The target was chromophore lyase CpcS/CpeS 1 from Paulinella chromatophora.

Target sequence: MYGYPVTTVFPPVSIEDFLSLSIGHWISLRSQFKCSSIDDNWHSSERGDIKLALGPSDNSNTRNLAISMGSQYAMKLEFFLDGRLQSENCIIGTWQIWPDGSLELSYHDANGNEQCERIWFMKTNLRLRSTVAFNQDGTLRQASFCSEIRRVTKHKL

Starting minibinder: SNIKTFKDGLIVQALIVALMLAIANIEEHVEENSEDEELVADKKEIIAALKKAKKDLEEHQAELNQ

Co-folded model of the target and the binder:
Amino acid sequence: MYGYPVTTVFPPVSIEDFLSLSIGHWISLRSQFKCSSIDDNWHSSERGDIKLALGPSDNSNTRNLAISMGSQYAMKLEFFLDGRLQSENCIIGTWQIWPDGSLELSYHDANGNEQCERIWFMKTNLRLRSTVAFNQDGTLRQASFCSEIRRVTKHKL
Amino acid sequence: SNIKTFKDGLIVQALIVALMLAIANIEEHVEENSEDEELVADKKEIIAALKKAKKDLEEHQAELNQ
Repeated sequence: MYGYPVTTVFPPVSIEDFLSLSIGHWISLRSQFKCSSIDDNWHSSERGDIKLALGPSDNSNTRNLAISMGSQYAMKLEFFLDGRLQSENCIIGTWQIWPDGSLELSYHDANGNEQCERIWFMKTNLRLRSTVAFNQDGTLRQASFCSEIRRVTKHKL
Repeated sequence: SNIKTFKDGLIVQALIVALMLAIANIEEHVEENSEDEELVADKKEIIAALKKAKKDLEEHQAELNQ
């Protein structure tokens, strides 16, 4: 006799629960600004379509998130249980979950510039993401805020 | 420490600006995407969530400035 599903505590407070709740199709509405730009390009907004899935894990030391944006490609984030964050076989930074249920990612991009993101669920199907990016000298370069809204897959018409 | 507090204040201010832009974008972008009925239906909730986040950051900023 199997037990029935129990109510999942909200918000998720473990990386495993956070990533499980992250699975799905999301509309991403991102707005950002450049802290040192004075021209007409100092801010922008964009919409994205993002697929998040759990990737295969080769052992119990990682939890893997596969990320697809648009039709072109997927990338993977590997969350080590000790707090390391890896992409493409390279440790790029760290992750941690705060007591308020937010996931913090601290990592460097392909150019070596540091970024810090914080992601939290307002509801099961609505989450917010803040991102700050830094110049190599440690000054603030760019900030963004993103609303991510889950799409429920409809029957094909 | 005072240095950490000042640095946090700059980050908080930058995020507040990003939130103001995000709210404005939802108001404009969602109306332009009227064929996306789920997003249109969620507009009020999304804006409320963003405004709550903005209020929380503004309260934090006020605490940093005290």

Every structure and binding effect described here was computed rather than measured.

The first candidate changed the binder's loop residue Ile3 to Leu and first-helix Leu19 to Ala. Ile3 had no lasting partner, while Leu19 touched target Phe145. The pair was predicted to improve binding and became the baseline. Ala19 kept its contact, and Leu3 reached target Trp120 and Phe145, probably anchoring the loop on those rings.

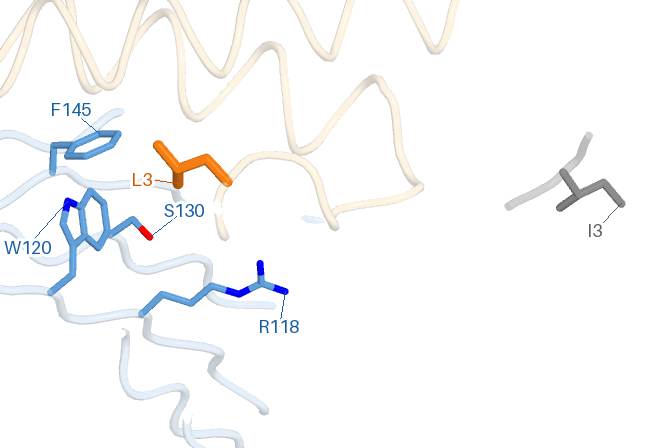
Ile3 to Leu near target Trp120 and Phe145, with the old side chain overlaid in gray, the new in orange and target residues in blue. Dashes in these pictures mark polar contacts in a single prediction; the text counts only contacts that most of the models share.

Next came Leu15 to Ile, Ala18 to Ile and Asp36 to Tyr. The first two had touched target Val132 and Ala143 through Phe145; Asp36, between the helices, paired with target Arg47 and Arg151. This candidate ranked far lower. The binder sat differently, with Ile18 on target Ser130 and Val132 and Ile15 disengaged, suggesting crowding at position 18.

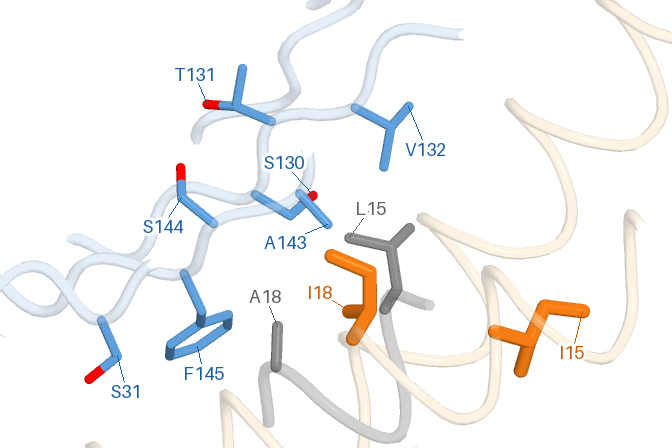
Ala18 to Ile and Leu15 to Ile, near target Ser130, Val132 and Phe145.

Binder Thr5 touched target Trp98 and Arg118, and binder Asn25 touched target Ser45. Changing Thr5 to Trp and Asn25 to His was predicted to be harmless. His25 kept its partner, while Trp5 lay against target Arg118, Trp120 and Ser130, perhaps offsetting a lost hydrogen bond.

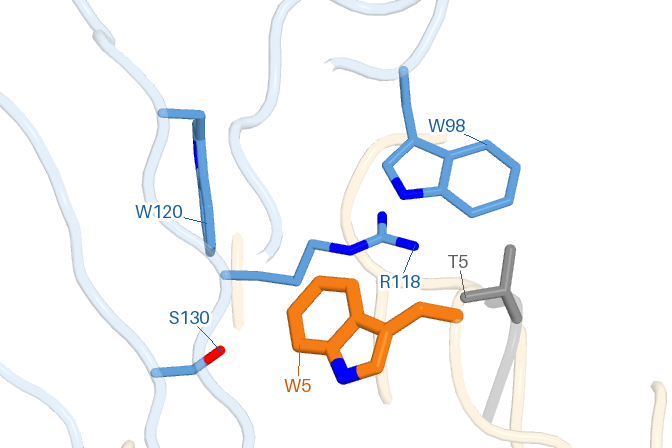
Thr5 to Trp, near target Trp98, Arg118 and Trp120.

Another candidate combined Ala14 to Leu, Leu21 to Tyr and second-helix Glu45 to Asn. The first two had shared target Phe33, and Glu45 paired with target Lys123. It was a much poorer predicted binder. Leu14 added target Leu140, but Tyr21 left Phe33 and the salt bridge vanished; either loss could have mattered.

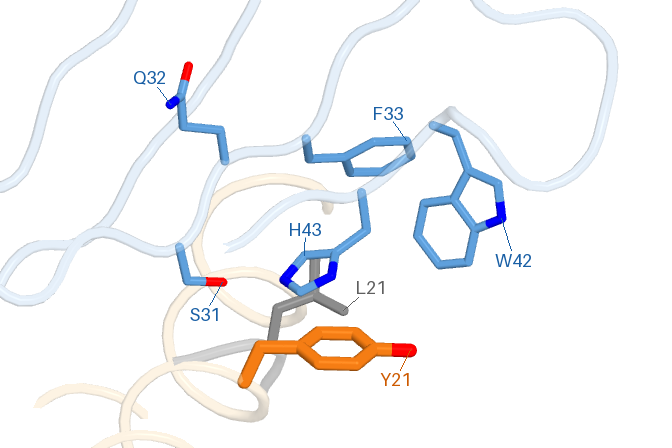
Leu21 to Tyr, beside target Phe33, Trp42 and His43.

In the binder's opening loop, Asn2 hydrogen-bonded to target Asp100, Ser102 and Arg118, and Phe6 touched that arginine. Changing Asn2 to Thr and Phe6 to Leu left predicted binding about level. Leu6 disengaged, but Thr2 retained the backbone hydrogen bonds, which may have sufficed.

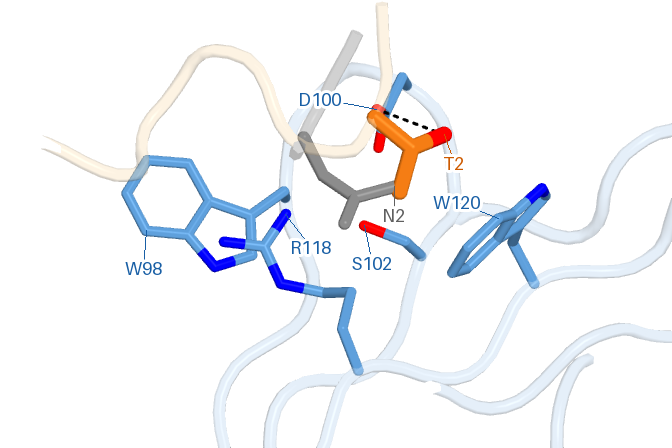
Asn2 to Thr, near target Asp100, Arg118 and Trp120.

Leu3 to Gln and Leu21 to Tyr replaced leucines resting on target Trp120 and Phe145, and on target Phe33, Trp42 and His43, respectively. Together they were predicted to diminish binding sharply. The binder shifted, Gln3 found no steady partner, and Tyr21 met target Ser31 and His43. Polar glutamine probably suited the aromatic patch poorly.

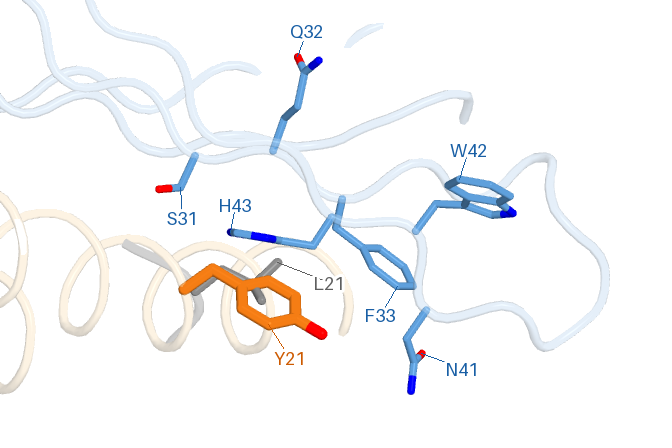
Leu21 to Tyr, near target Ser31, Phe33 and His43.

Then came Asn2 to Glu, Ala18 to Val and Asn25 to Trp, at positions touching target Asp100, Ala143 and Ser45, respectively. The candidate ranked far below the baseline. Val18 and Trp25 gained neighbors, but Glu2 detached and binder Leu3 lost target Trp120. Repulsion from Asp100 or bulk at position 18 could have been responsible.

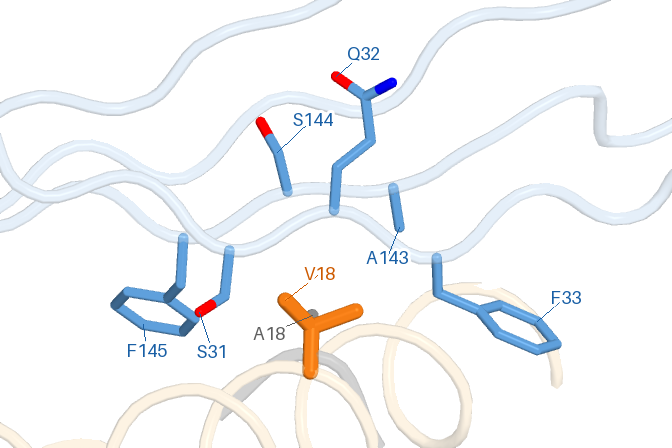
Ala18 to Val, among target Phe33, Ala143 and Phe145.

Asn2 to Thr returned near target Asp100, alongside Leu39 to Asp, which removed a second-helix contact with target Leu29 and Ile149. The predicted effect was neutral. Thr2 again preserved the backbone bonds, and Asp39 formed a salt bridge with target Arg151, possibly compensating for lost packing.

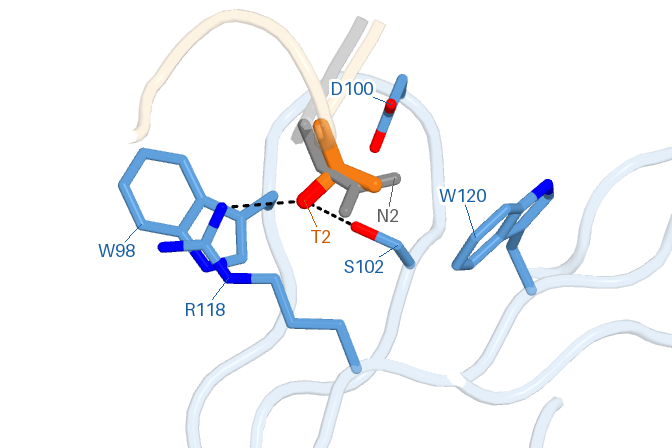
Asn2 to Thr, beside target Asp100, Ser102 and Arg118.

The next substitutions were Asn2 to Pro, Asn25 to Asp and Leu50 to Tyr. The asparagines had met target Asp100 and Ser45, respectively, and second-helix Leu50 lay on target Leu128 and Phe145. The set was predicted to boost binding and became the baseline. Pro2 nestled against target Trp120, Asp25 hydrogen-bonded to target Ser31 and His43, and Tyr50 kept leucine's partners while bonding to target Ser147. These polar contacts plausibly helped, though no substitution was tested alone.

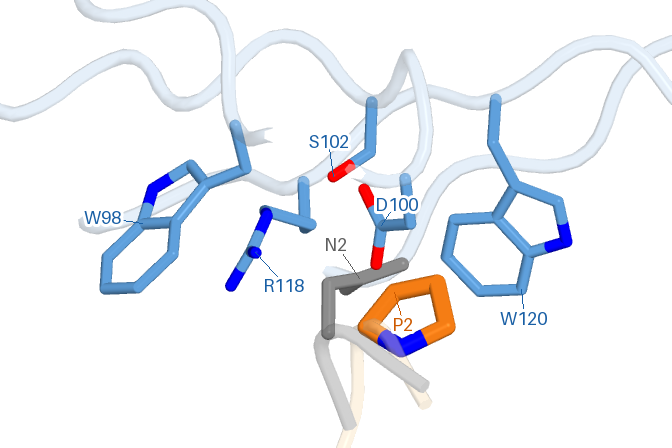
Asn2 to Pro, near target Asp100, Arg118 and Trp120.

Binder Leu15 now touched target Val132, Ala143 and Phe145, and binder Glu45 still paired with target Lys123. With Leu15 to Glu and Glu45 to Gln, the candidate ranked about the same. Glu15 hydrogen-bonded to target Ser130 and Gln45 to Lys123, apparently a fair exchange.

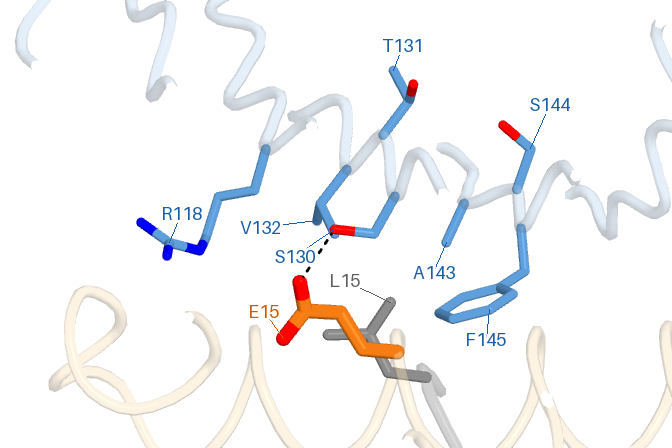
Leu15 to Glu, near target Ser130, Val132 and Phe145.

His29 to Asp and Asp36 to Tyr altered a first-helix contact with target Leu29 and Ser45, and salt bridges to target Arg47 and Arg151. The pair was predicted to be harmless. Asp29 kept histidine's partners, while Tyr36 lay against both arginines and target Ile27, perhaps replacing charge attraction with packing.

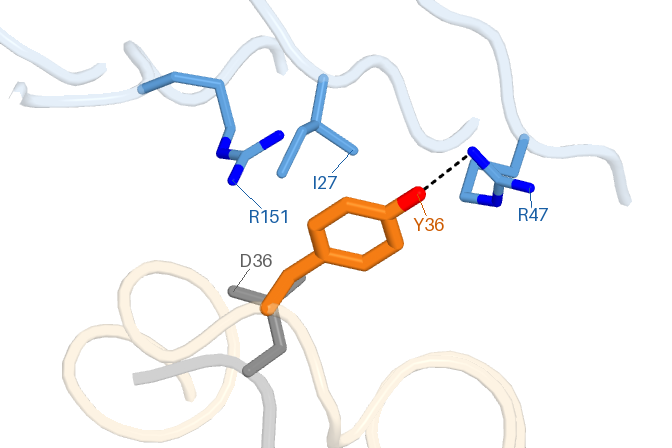
Asp36 to Tyr, beside target Ile27, Arg47 and Arg151.

Ala18 to Met, Ala49 to Asn and Tyr50 to Leu followed. Ala18 had faced target Ala143 through Phe145, Ala49 touched target Met122 and Leu128, and Tyr50 bonded to target Ser147. This was predicted to impair binding severely. No reliable placement emerged, so contacts could not explain the result, although it echoed earlier enlargements of Ala18.

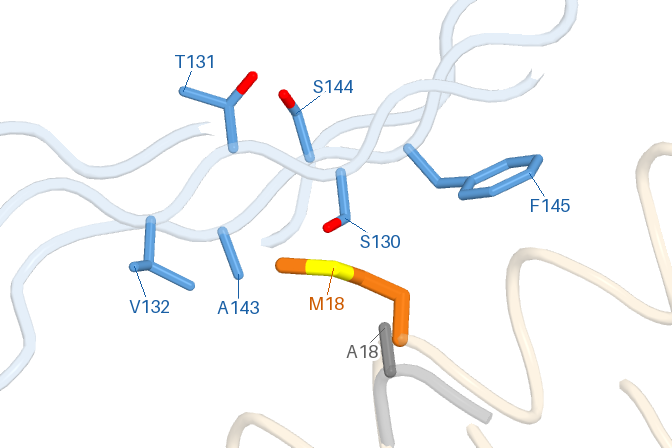
Ala18 to Met near target Ala143, Ser144 and Phe145, with the old binder overlaid on the new pose.

Along the first helix came Val17 to Ile and Leu21 to Ala, both on target Phe33, and His29 to Leu, by target Leu29 and Ser45. Predicted binding hardly moved. Ile17 kept Phe33, Ala21 only grazed the target, and binder Leu29 met target Leu29 and Arg47. Leucine at 21 thus seemed dispensable in this combination.

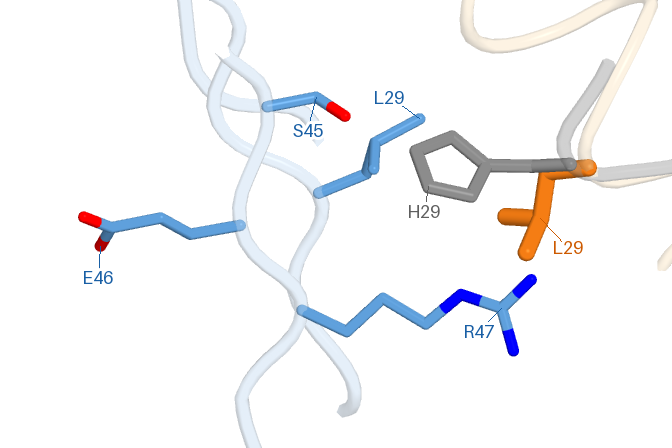
His29 to Leu, near target Leu29, Ser45 and Arg47.

Leu15 to Phe changed a contact with target Val132, Ala143 and Phe145, and Ala22 to Ser changed a residue just brushing target Ser31 and Phe145. The candidate ranked lower. Ser22 remained marginal, while Phe15 reached target Ser130 and Thr131. Binder Ile11 and Ala14 lost contacts, suggesting that the ring nudged their helix.

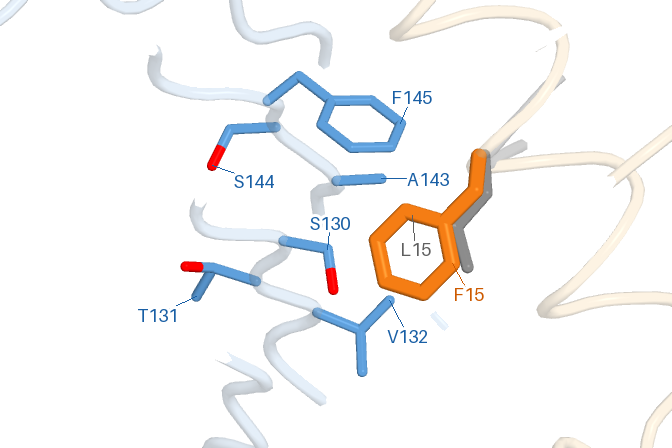
Leu15 to Phe, among target Ser130, Val132 and Phe145.

Phe6 to Tyr, Val17 to Ile and Ala53 to Ile enlarged residues touching target Val132, Phe33 and Phe145, respectively. This was a better predicted binder and became the baseline. Ile17 stayed on Phe33, Tyr6 added target Cys116, and second-helix Ile53 added target Trp120. Fuller packing probably outweighed the loss of salt bridges to target Arg47 and Arg151.

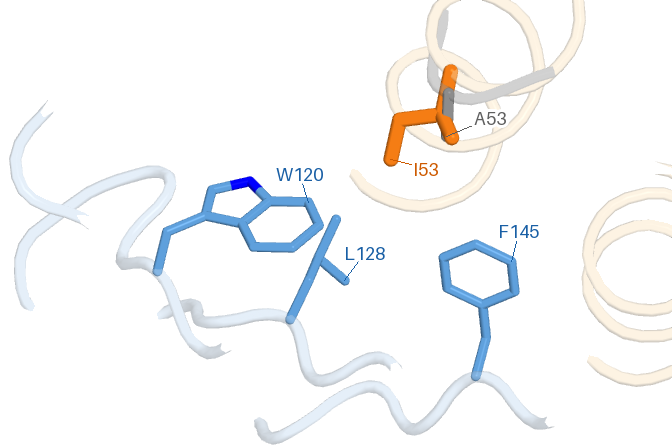
Ala53 to Ile, near target Trp120, Leu128 and Phe145.

That candidate was the best overall, ranking far above the start with a confidently predicted interface. It carried Pro2, Leu3, Tyr6, Ile17, Ala19, Asp25, Tyr50 and Ile53: SPLKTYKDGLIVQALIIAAMLAIADIEEHVEENSEDEELVADKKEIIAAYKKIKKDLEEHQAELNQ

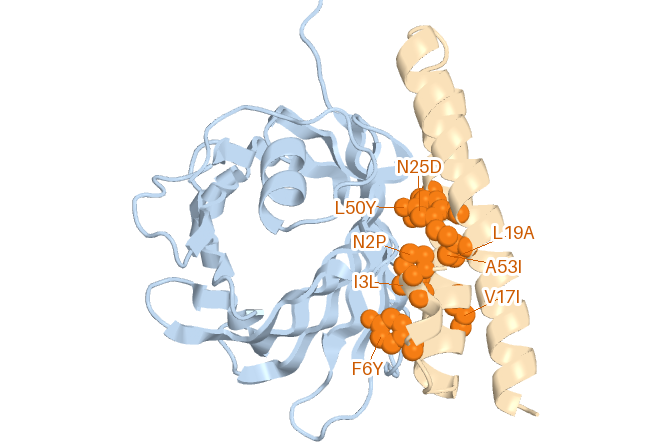
The whole complex, with the target pale blue, the binder pale orange and substituted side chains as orange spheres.

Overall, the predictions favored hydrophobic cover for target Trp120 and Phe145, supplied by binder Pro2, Leu3 and Ile53, with Tyr6 on target Val132 and aliphatic side chains around target Phe33. They also favored hydrogen-bonding partners at binder positions 25 and 50, facing target Ser31, His43 and Ser147. Salt bridges from binder positions 36 and 45 appeared replaceable.

Because substitutions came in groups, individual blame remained uncertain. Still, the predictions favored keeping binder position 18 as small as alanine against the target's strand, and avoiding glutamate at 2, glutamine at 3, isoleucine or phenylalanine at 15, and tyrosine at 21.